User: The target is a DUF3168 domain-containing protein from Actinomycetes: MRPPDIKQQLLAHLADILAVPAYSTRPDGPDAPVRFVRVTATGGDGRHSRVAYTVQLTIDSYAESTGRAARLAMDVDEAMHALPATPLPVTTPVTGTAPAESPDPDTTQARYTATYQLPTIIQ

The starting nanobody, numbered sequentially along its chain: QVQLQESGGGLVQAGGSLRLSCKASGIIFSNYFMTWYRQAPGKERELVALITTSGLTYTVDSVKGRFTISRDNVQNTVYLEMNNLKPEDTAVYYCNAMDAYTDEQYWGQGTQVTVSS

The predicted pose of the binder on its target:
């Protein structure tokens, strides 16, 4: 039995609740949006039991300015902590770091970053 | 000590509208994610809509565009505006409050919504 693809489910969910595009990789090119979120799998504890494991995800919030990126990151934080009330296979407790200003190292785009631990259900 | 009191249910014809309310007492309301669930006879309770402490909303696909969740942190009340009601919306509707920090949950007693054809 494979673990559910929580990252793909989360991308769809975040795009819905935040009303911004959500990506696995940073978009580029002339038509790339300025305001979006990026979700990266950055580890986890792996499988704890037949029915549970923890996924670590880093969420980057990009926007037109650092102030707007901070506001988007706070909305992301709210959405992440609300996950156990949604149909996604995430249980309590969701934990994470405080969103922190972290301009994109390659493009210098305004960005805030936070990392979350998501307890998830395999079955 | 903690109480969630739903109101606004009733009988309505298909295509009609209702507004459900859930008044909370005994909690610091602004610290709670508020959710509406529903349970039809013979079915499992299902999520309808959620609103976070900052006002982000999530609505399930089956009612998206017809139902709107909102909150009033001054009146300690969460609302569900239900429009274009269909017979399949017939259920007991429950209010739920989840503490955004501790995940502690409270439930209301439910209010019946019946949509006739």
């Amino acid at each position: 039995m494979r673990p559910p693809d929580i990252k793909q489910q989360l991308l769809a969910h975040l795009a819905d609740i935040l009303a911004v595009p959500a990506y696995s990789t940073r978009p580029d090119g002339p038509d790339a949006p300025v305001r979006f979120v990026r979700v990266t799998a950055t580890g986890g504890d792996g499988r704890h039991s037949r029915v549970a494991y923890t996924v670590q995800l880093t969420i980057d919030s990009y926007a037109e300015s650092t102030g707007r990126a901070a506001r988007l990151a706070m909305d992301v934080d709210e959405a992440m902590h609300a996950l156990p009330a949604t149909p996604l296979p995430v249980t309590t407790p969701v934990t994470g770091t405080a969103p922190a200003e972290s301009p994109d190292p390659d493009t210098t785009q305004a960005r805030y970053t936070a990392t979350y631990q998501l307890p998830t259900i395999i079955q | 000590q903690v109480q969630l009191q739903e109101s606004g249910g009733g009988l309505v014809q298909a295509g009609g509208s209702l507004r459900l309310s859930c008044k909370a007492s005994g909690i610091i309301f602004s610290n709670y994610f508020m959710t509406w669930y529903r349970q039809a006879p013979g079915k499992e309770r299902e999520l309808v809509a959620l609103i976070t402490t900052s006002g982000l909303t999530y609505t399930v696909d089956s009612v998206k565009g017809r139902f709107t969740i909102s909150r009033d942190n001054v009146q300690n009340t969460v609302y569900l505006e239900m429009n274009n009601l269909k017979p399949e919306d017939t259920a007991v509707y429950y209010c739920n409050a989840m503490d955004a920090y501790t995940d502690e949950q409270y439930w209301g007693q439910g209010t019946q919504v019946t949509v006739s054809s």

Advisor: All structures here, and all verdicts on binding, are computed rather than measured.

User: Gain, loss or no change from F33H+T53V?

Advisor: A large predicted loss, with no reliable pose. In the parent, F33 in CDR1 rests against target H81 and A82, and T53 in CDR2 hydrogen-bonds to target E78. Histidine is more polar than phenylalanine and valine lacks a hydroxyl, so either could be responsible.

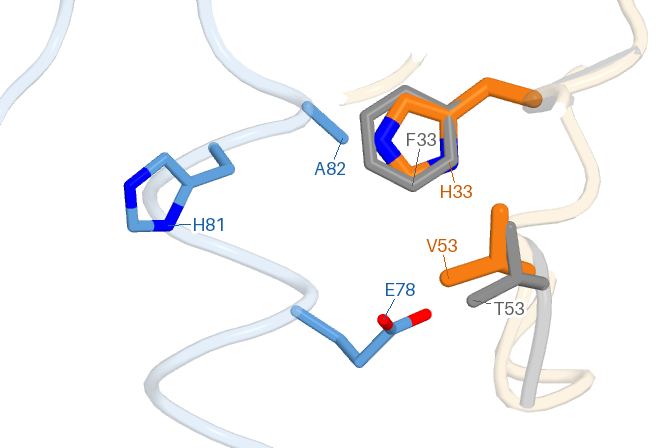
F33H+T53V on the parent's pose near target E78, H81 and A82, with old side chains gray, new ones orange and target residues blue. Only one of the repeated predictions is pictured each time, with dashes for its possible hydrogen bonds; the description keeps to bonds found in a majority of the models.

User: Would you expect F33I+Y58W to help this binder engage the target?

Advisor: No, it should hinder engagement severely, and no convincing complex emerges. The parent's Y58, in CDR2, lies against target H13, I17 and P87. Tryptophan may be too bulky there, or isoleucine may poorly replace the flat ring of F33.

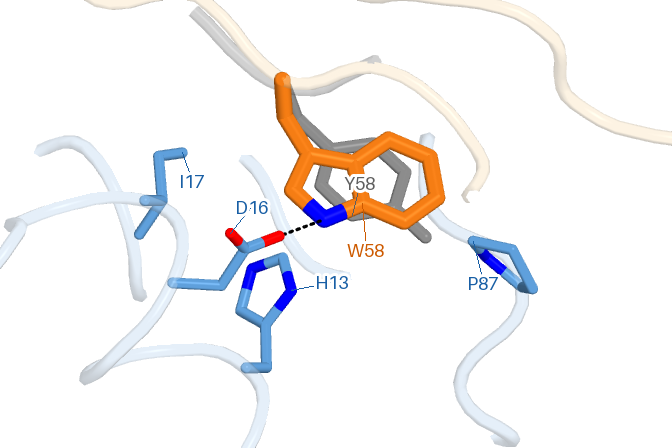
Y58W with target H13, D16, I17 and P87.

User: What does T52H+D103I do to affinity for the target?

Advisor: It sharply reduces predicted affinity and leaves the pose uncertain. Binder T52 hydrogen-bonds to target E78, while D103 in CDR3 touches target T92. A histidine ring may not fit where the small threonine does, though isoleucine could also contribute.

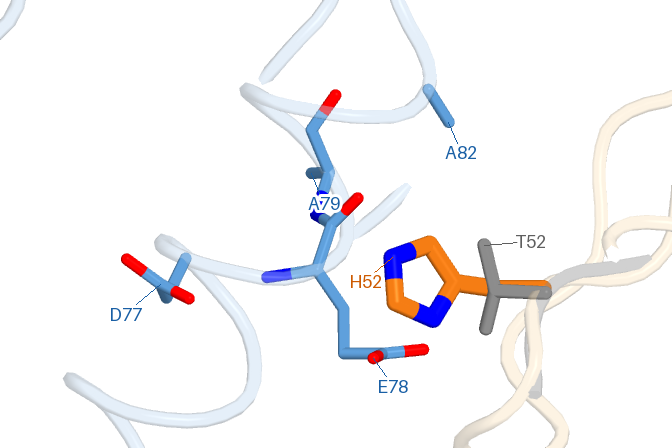
T52H on the parent's pose, near target D77, E78, A79 and A82.

User: Is binding preserved, improved or reduced following F33D+D103H?

Advisor: Greatly reduced, by prediction, and the binder docks differently. Its D33 makes no lasting contact, and H103 leaves target T92 to pack and hydrogen-bond with target H48. Replacing a hydrophobic ring with a charge may undermine the original site.

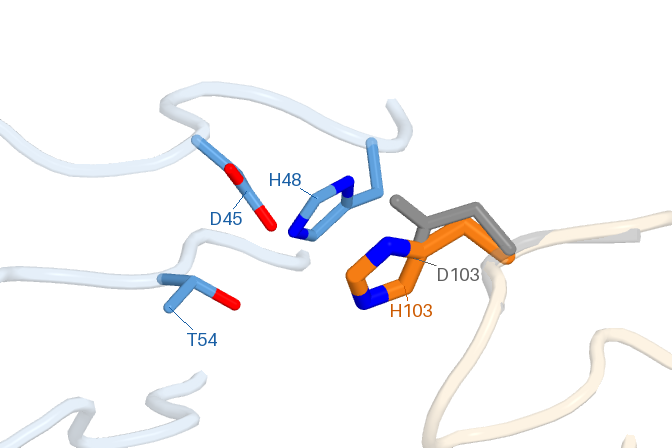
D103H near target D45, H48 and T54, with the old binder laid onto the new pose.

User: Does the F33L+S54D variant hold on to the target more tightly?

Advisor: Seemingly not; its modelled grip loosens drastically, with no dependable pose. Binder S54 hydrogen-bonds to target E78 through both backbone and side chain, so aspartate would probably face a repelling charge. Leucine also removes the ring that meets target H81 and A82.

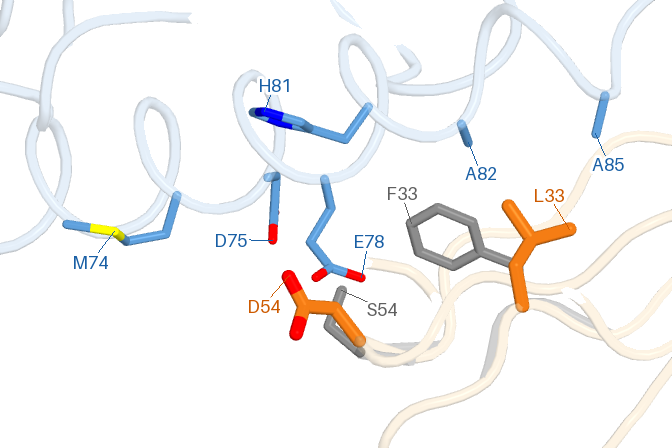
F33L+S54D on the parent's pose, near target D75, E78, H81 and A82.

User: Gain, loss or no change from T57V+D103N?

Advisor: A predicted gain, and this variant becomes the parent. Binder V57 only grazes target I17, as threonine did, and N103 keeps the contact with target T92. Binder L50 even loses its packing on target A82. Removing a negative charge may help, but the contacts don't explain the improvement.

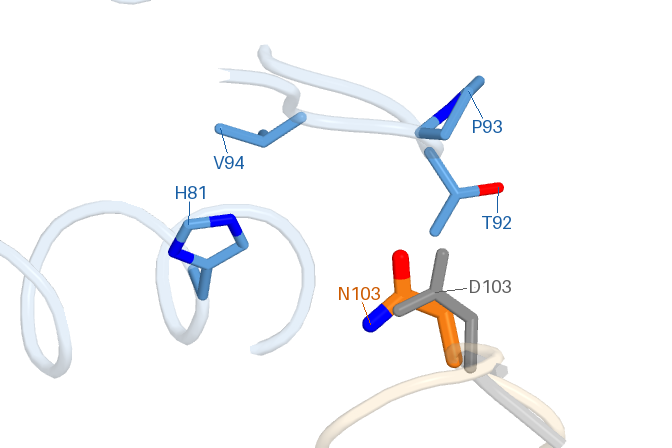
D103N with target H81, T92, P93 and V94.

User: Would you expect F33Y+L56I to help engagement?

Advisor: No, it should hinder it badly. Binder I56 keeps leucine's contacts with target I17, L18 and D75, but Y33 retains only target A82 and loses H81. The hydrogen bond from framework Y37 to the backbone of target A85 also disappears. The added hydroxyl may displace the ring, although isoleucine's branching could matter too.

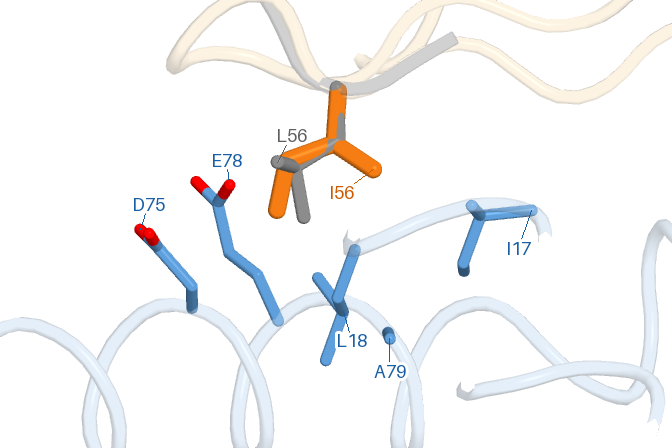
L56I with target I17, L18, D75, E78 and A79.

User: What does T52D+N103I do to affinity?

Advisor: It reduces computed affinity steeply, and the binder finds no clear placement. Aspartate replaces T52's hydrogen-bond donor with a negative charge beside target E78, a likely repulsion. Isoleucine also removes the polar group next to target T92.

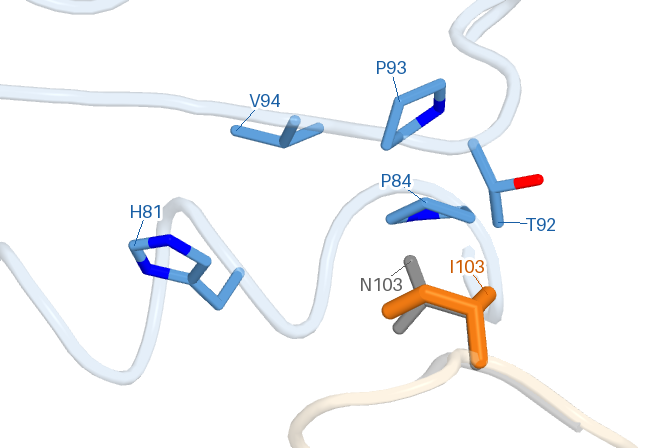
N103I on the parent's pose, near target H81, P84, T92, P93 and V94.

User: Is binding preserved, improved or reduced following T52P+V57A?

Advisor: Predicted binding is heavily reduced, without a trustworthy pose. Proline cannot supply T52's hydrogen bond to target E78 and may distort CDR2. Binder V57 only brushes target I17, so alanine seems the lesser suspect.

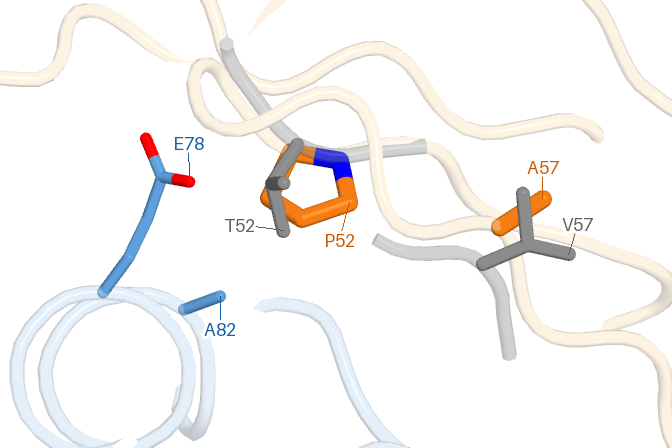
T52P+V57A on the parent's pose, with target E78 and A82.

User: Does the T35D+Y58I variant hold on more tightly?

Advisor: Seemingly not; its modelled grip is far looser and its placement unresolved. Binder T35 hardly reaches target A85, but aspartate could bury a charge there. Isoleucine probably cannot span target H13, I17 and P87 as Y58 does.

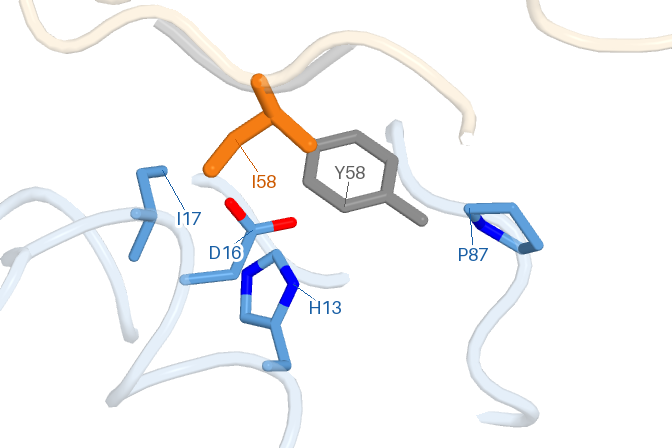
Y58I on the parent's pose, near target H13, D16, I17 and P87.

User: Gain, loss or no change from T53S+N103H?

Advisor: A predicted gain, making this the new parent. Where N103 packed only on target T92, H103 packs on target H81, T92, P93 and V94, and hydrogen-bonds to the side chain and backbone of H81. Binder L50 and M98 also pick up contact with target A82.

S53 gives up threonine's hydrogen bonds to target E78, so those appear dispensable. Histidine, offering both a flat ring and polar nitrogens, is the likelier contributor, though it isn't isolated. Its earlier poor showing may therefore reflect its partner, F33D.

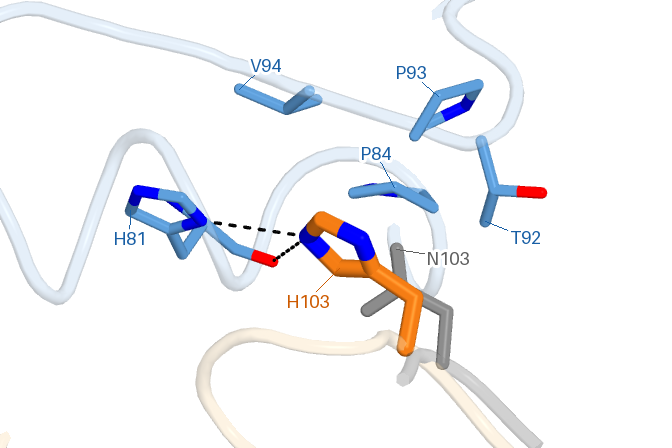
N103H with target H81, P84, T92, P93 and V94.

User: Would you expect T52F+A100Y to help engagement?

Advisor: No, it should hinder it. Binder F52 trades the hydrogen bond to target E78 for packing on target I17, E78, A79 and A82. Y100 in CDR3, where alanine only skimmed target H81, packs on target E78 and H81 and hydrogen-bonds to D77. Binder S53 gains a bond to E78 too.

However, binder L50 and M98 lose target A82, and H103 loses its bond to the H81 backbone. The larger rings may make their own contacts at the expense of a close fit elsewhere.

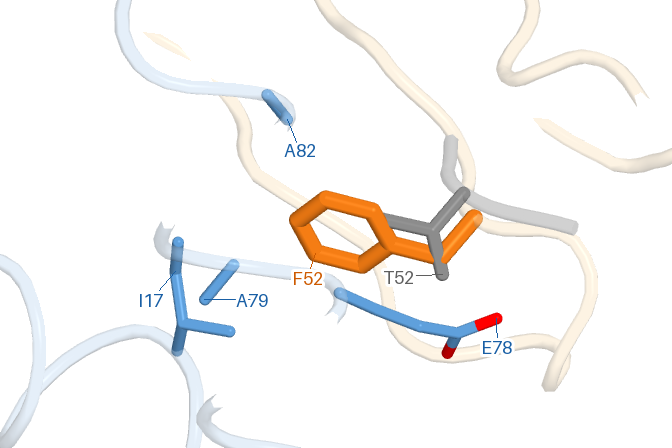
T52F with target I17, E78, A79 and A82.

User: What does T52H+L56M do to affinity?

Advisor: It cuts predicted affinity severely, leaving no credible pose. Histidine again replaces the threonine that bonds to target E78, and flexible methionine may fit target I17 and D75 less snugly than L56. Both T52H variants fare poorly, which casts suspicion on that mutation.

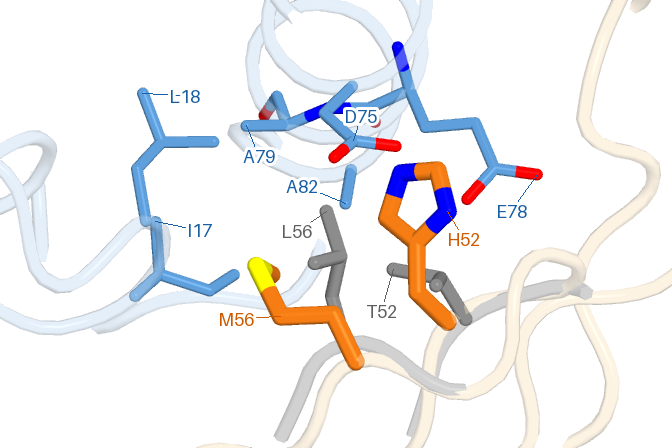
T52H+L56M on the parent's pose, near target I17, L18, D75, E78 and A82.

User: Is binding preserved, improved or reduced following L56I+Y58D?

Advisor: Strongly reduced in the prediction, with no settled pose. The parent's Y58 covers target H13, D16, I17 and P87. Aspartate removes that broad surface and brings a like charge toward D16. Isoleucine may also alter the binder's fit against target I17 and D75.

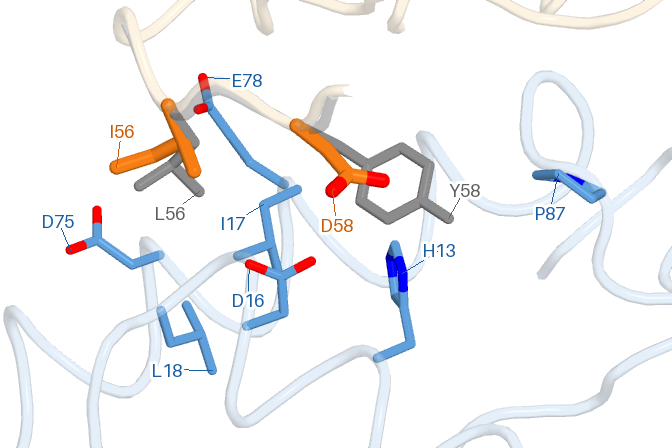
L56I+Y58D on the parent's pose, near target H13, D16, I17, D75 and P87.

User: Does the F33D+A100L variant hold on more tightly?

Advisor: Seemingly not; the computed grip is much weaker and the pose doubtful. In this parent, F33 lies against target E78, H81 and A82, so aspartate would lose packing and approach another acid. Leucine might also crowd target H81, which A100 scarcely meets.

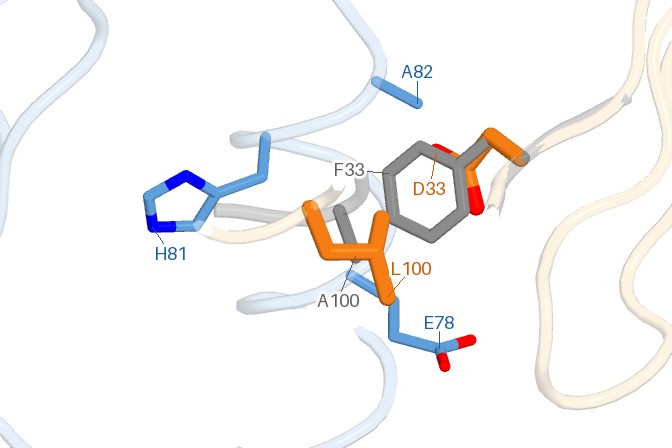
F33D+A100L on the parent's pose, near target E78, H81 and A82.

User: Gain, loss or no change from L56N+Y58E?

Advisor: A large predicted loss, with no well-defined complex. Binder L56 and Y58 both cover the hydrophobic target residue I17. Polar replacements probably leave it poorly matched, and glutamate may be repelled by target D16.

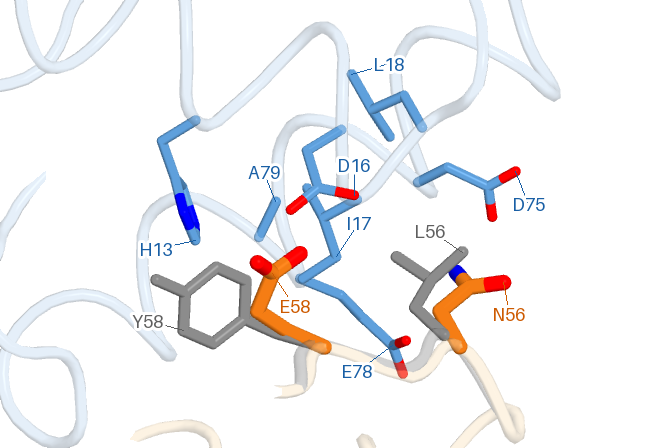
L56N+Y58E on the parent's pose, near target H13, D16, I17, L18 and D75.

User: Would you expect A100S+Y101K to help engagement?

Advisor: Yes, it should help, and both mutations are kept. Binder S100 only grazes target H81, as alanine did, and neither tyrosine nor lysine at CDR3 position 101 makes a persistent contact. The contacts don't account for the gain; an effect on loop shape or overall charge is only a guess.

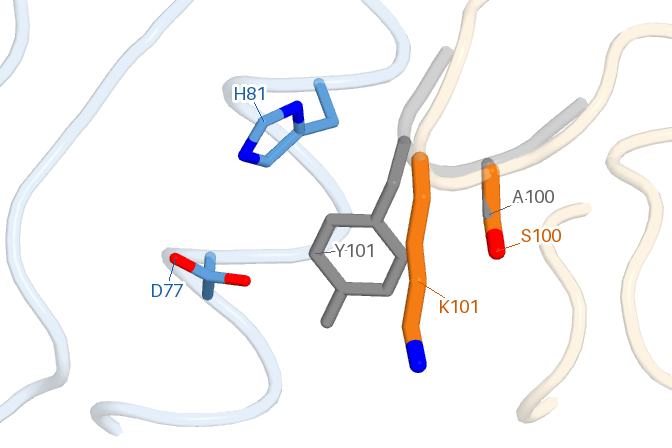
A100S+Y101K with target D77 and H81.

User: Which design is best overall?

Advisor: That last variant, which carries T53S+T57V+A100S+Y101K+D103H relative to the start. Its predicted binding is far better, and its interface is modelled with confidence.

Its sequence is: QVQLQESGGGLVQAGGSLRLSCKASGIIFSNYFMTWYRQAPGKERELVALITSSGLVYTVDSVKGRFTISRDNVQNTVYLEMNNLKPEDTAVYYCNAMDSKTHEQYWGQGTQVTVSS

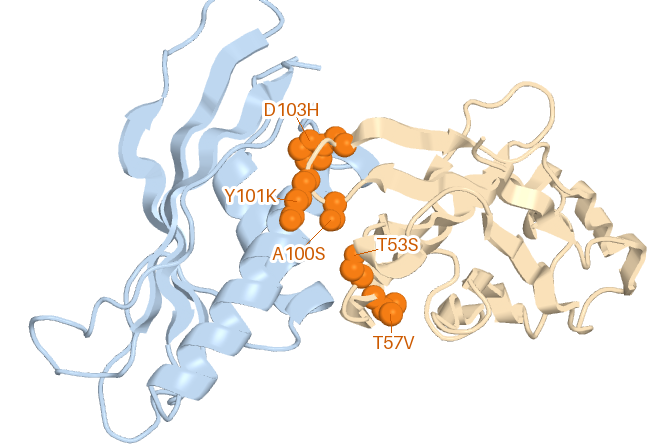
The final complex, with the target pale blue, the binder pale orange and side chains that differ from the start as orange spheres.

User: What does this target want from a binder?

Advisor: The predictions favor small hydroxyl side chains at binder positions 52 and 54, hydrogen-bonding to E78 on a target helix. They favor phenylalanine at 33, against target E78, H81 and A82, with binder L50 and M98 also meeting A82. Leucine at 56 and tyrosine at 58 cover target I17 and its neighbors. Histidine at 103 bridges target H81 and the loop residues T92, P93 and V94.

The framework contributes too: binder Y37 bonds to the backbone of target A85, L47 rests on target P87, and K64 forms a salt bridge with target D16. Binder positions 53, 57, 100 and 101 make little contact and accept some change.

The predictions argue against acidic side chains facing target E78 or D16, rings at binder position 52, and replacing F33, L56 or Y58, even with similar residues. Because every variant pairs mutations, these preferences for individual positions remain inferences.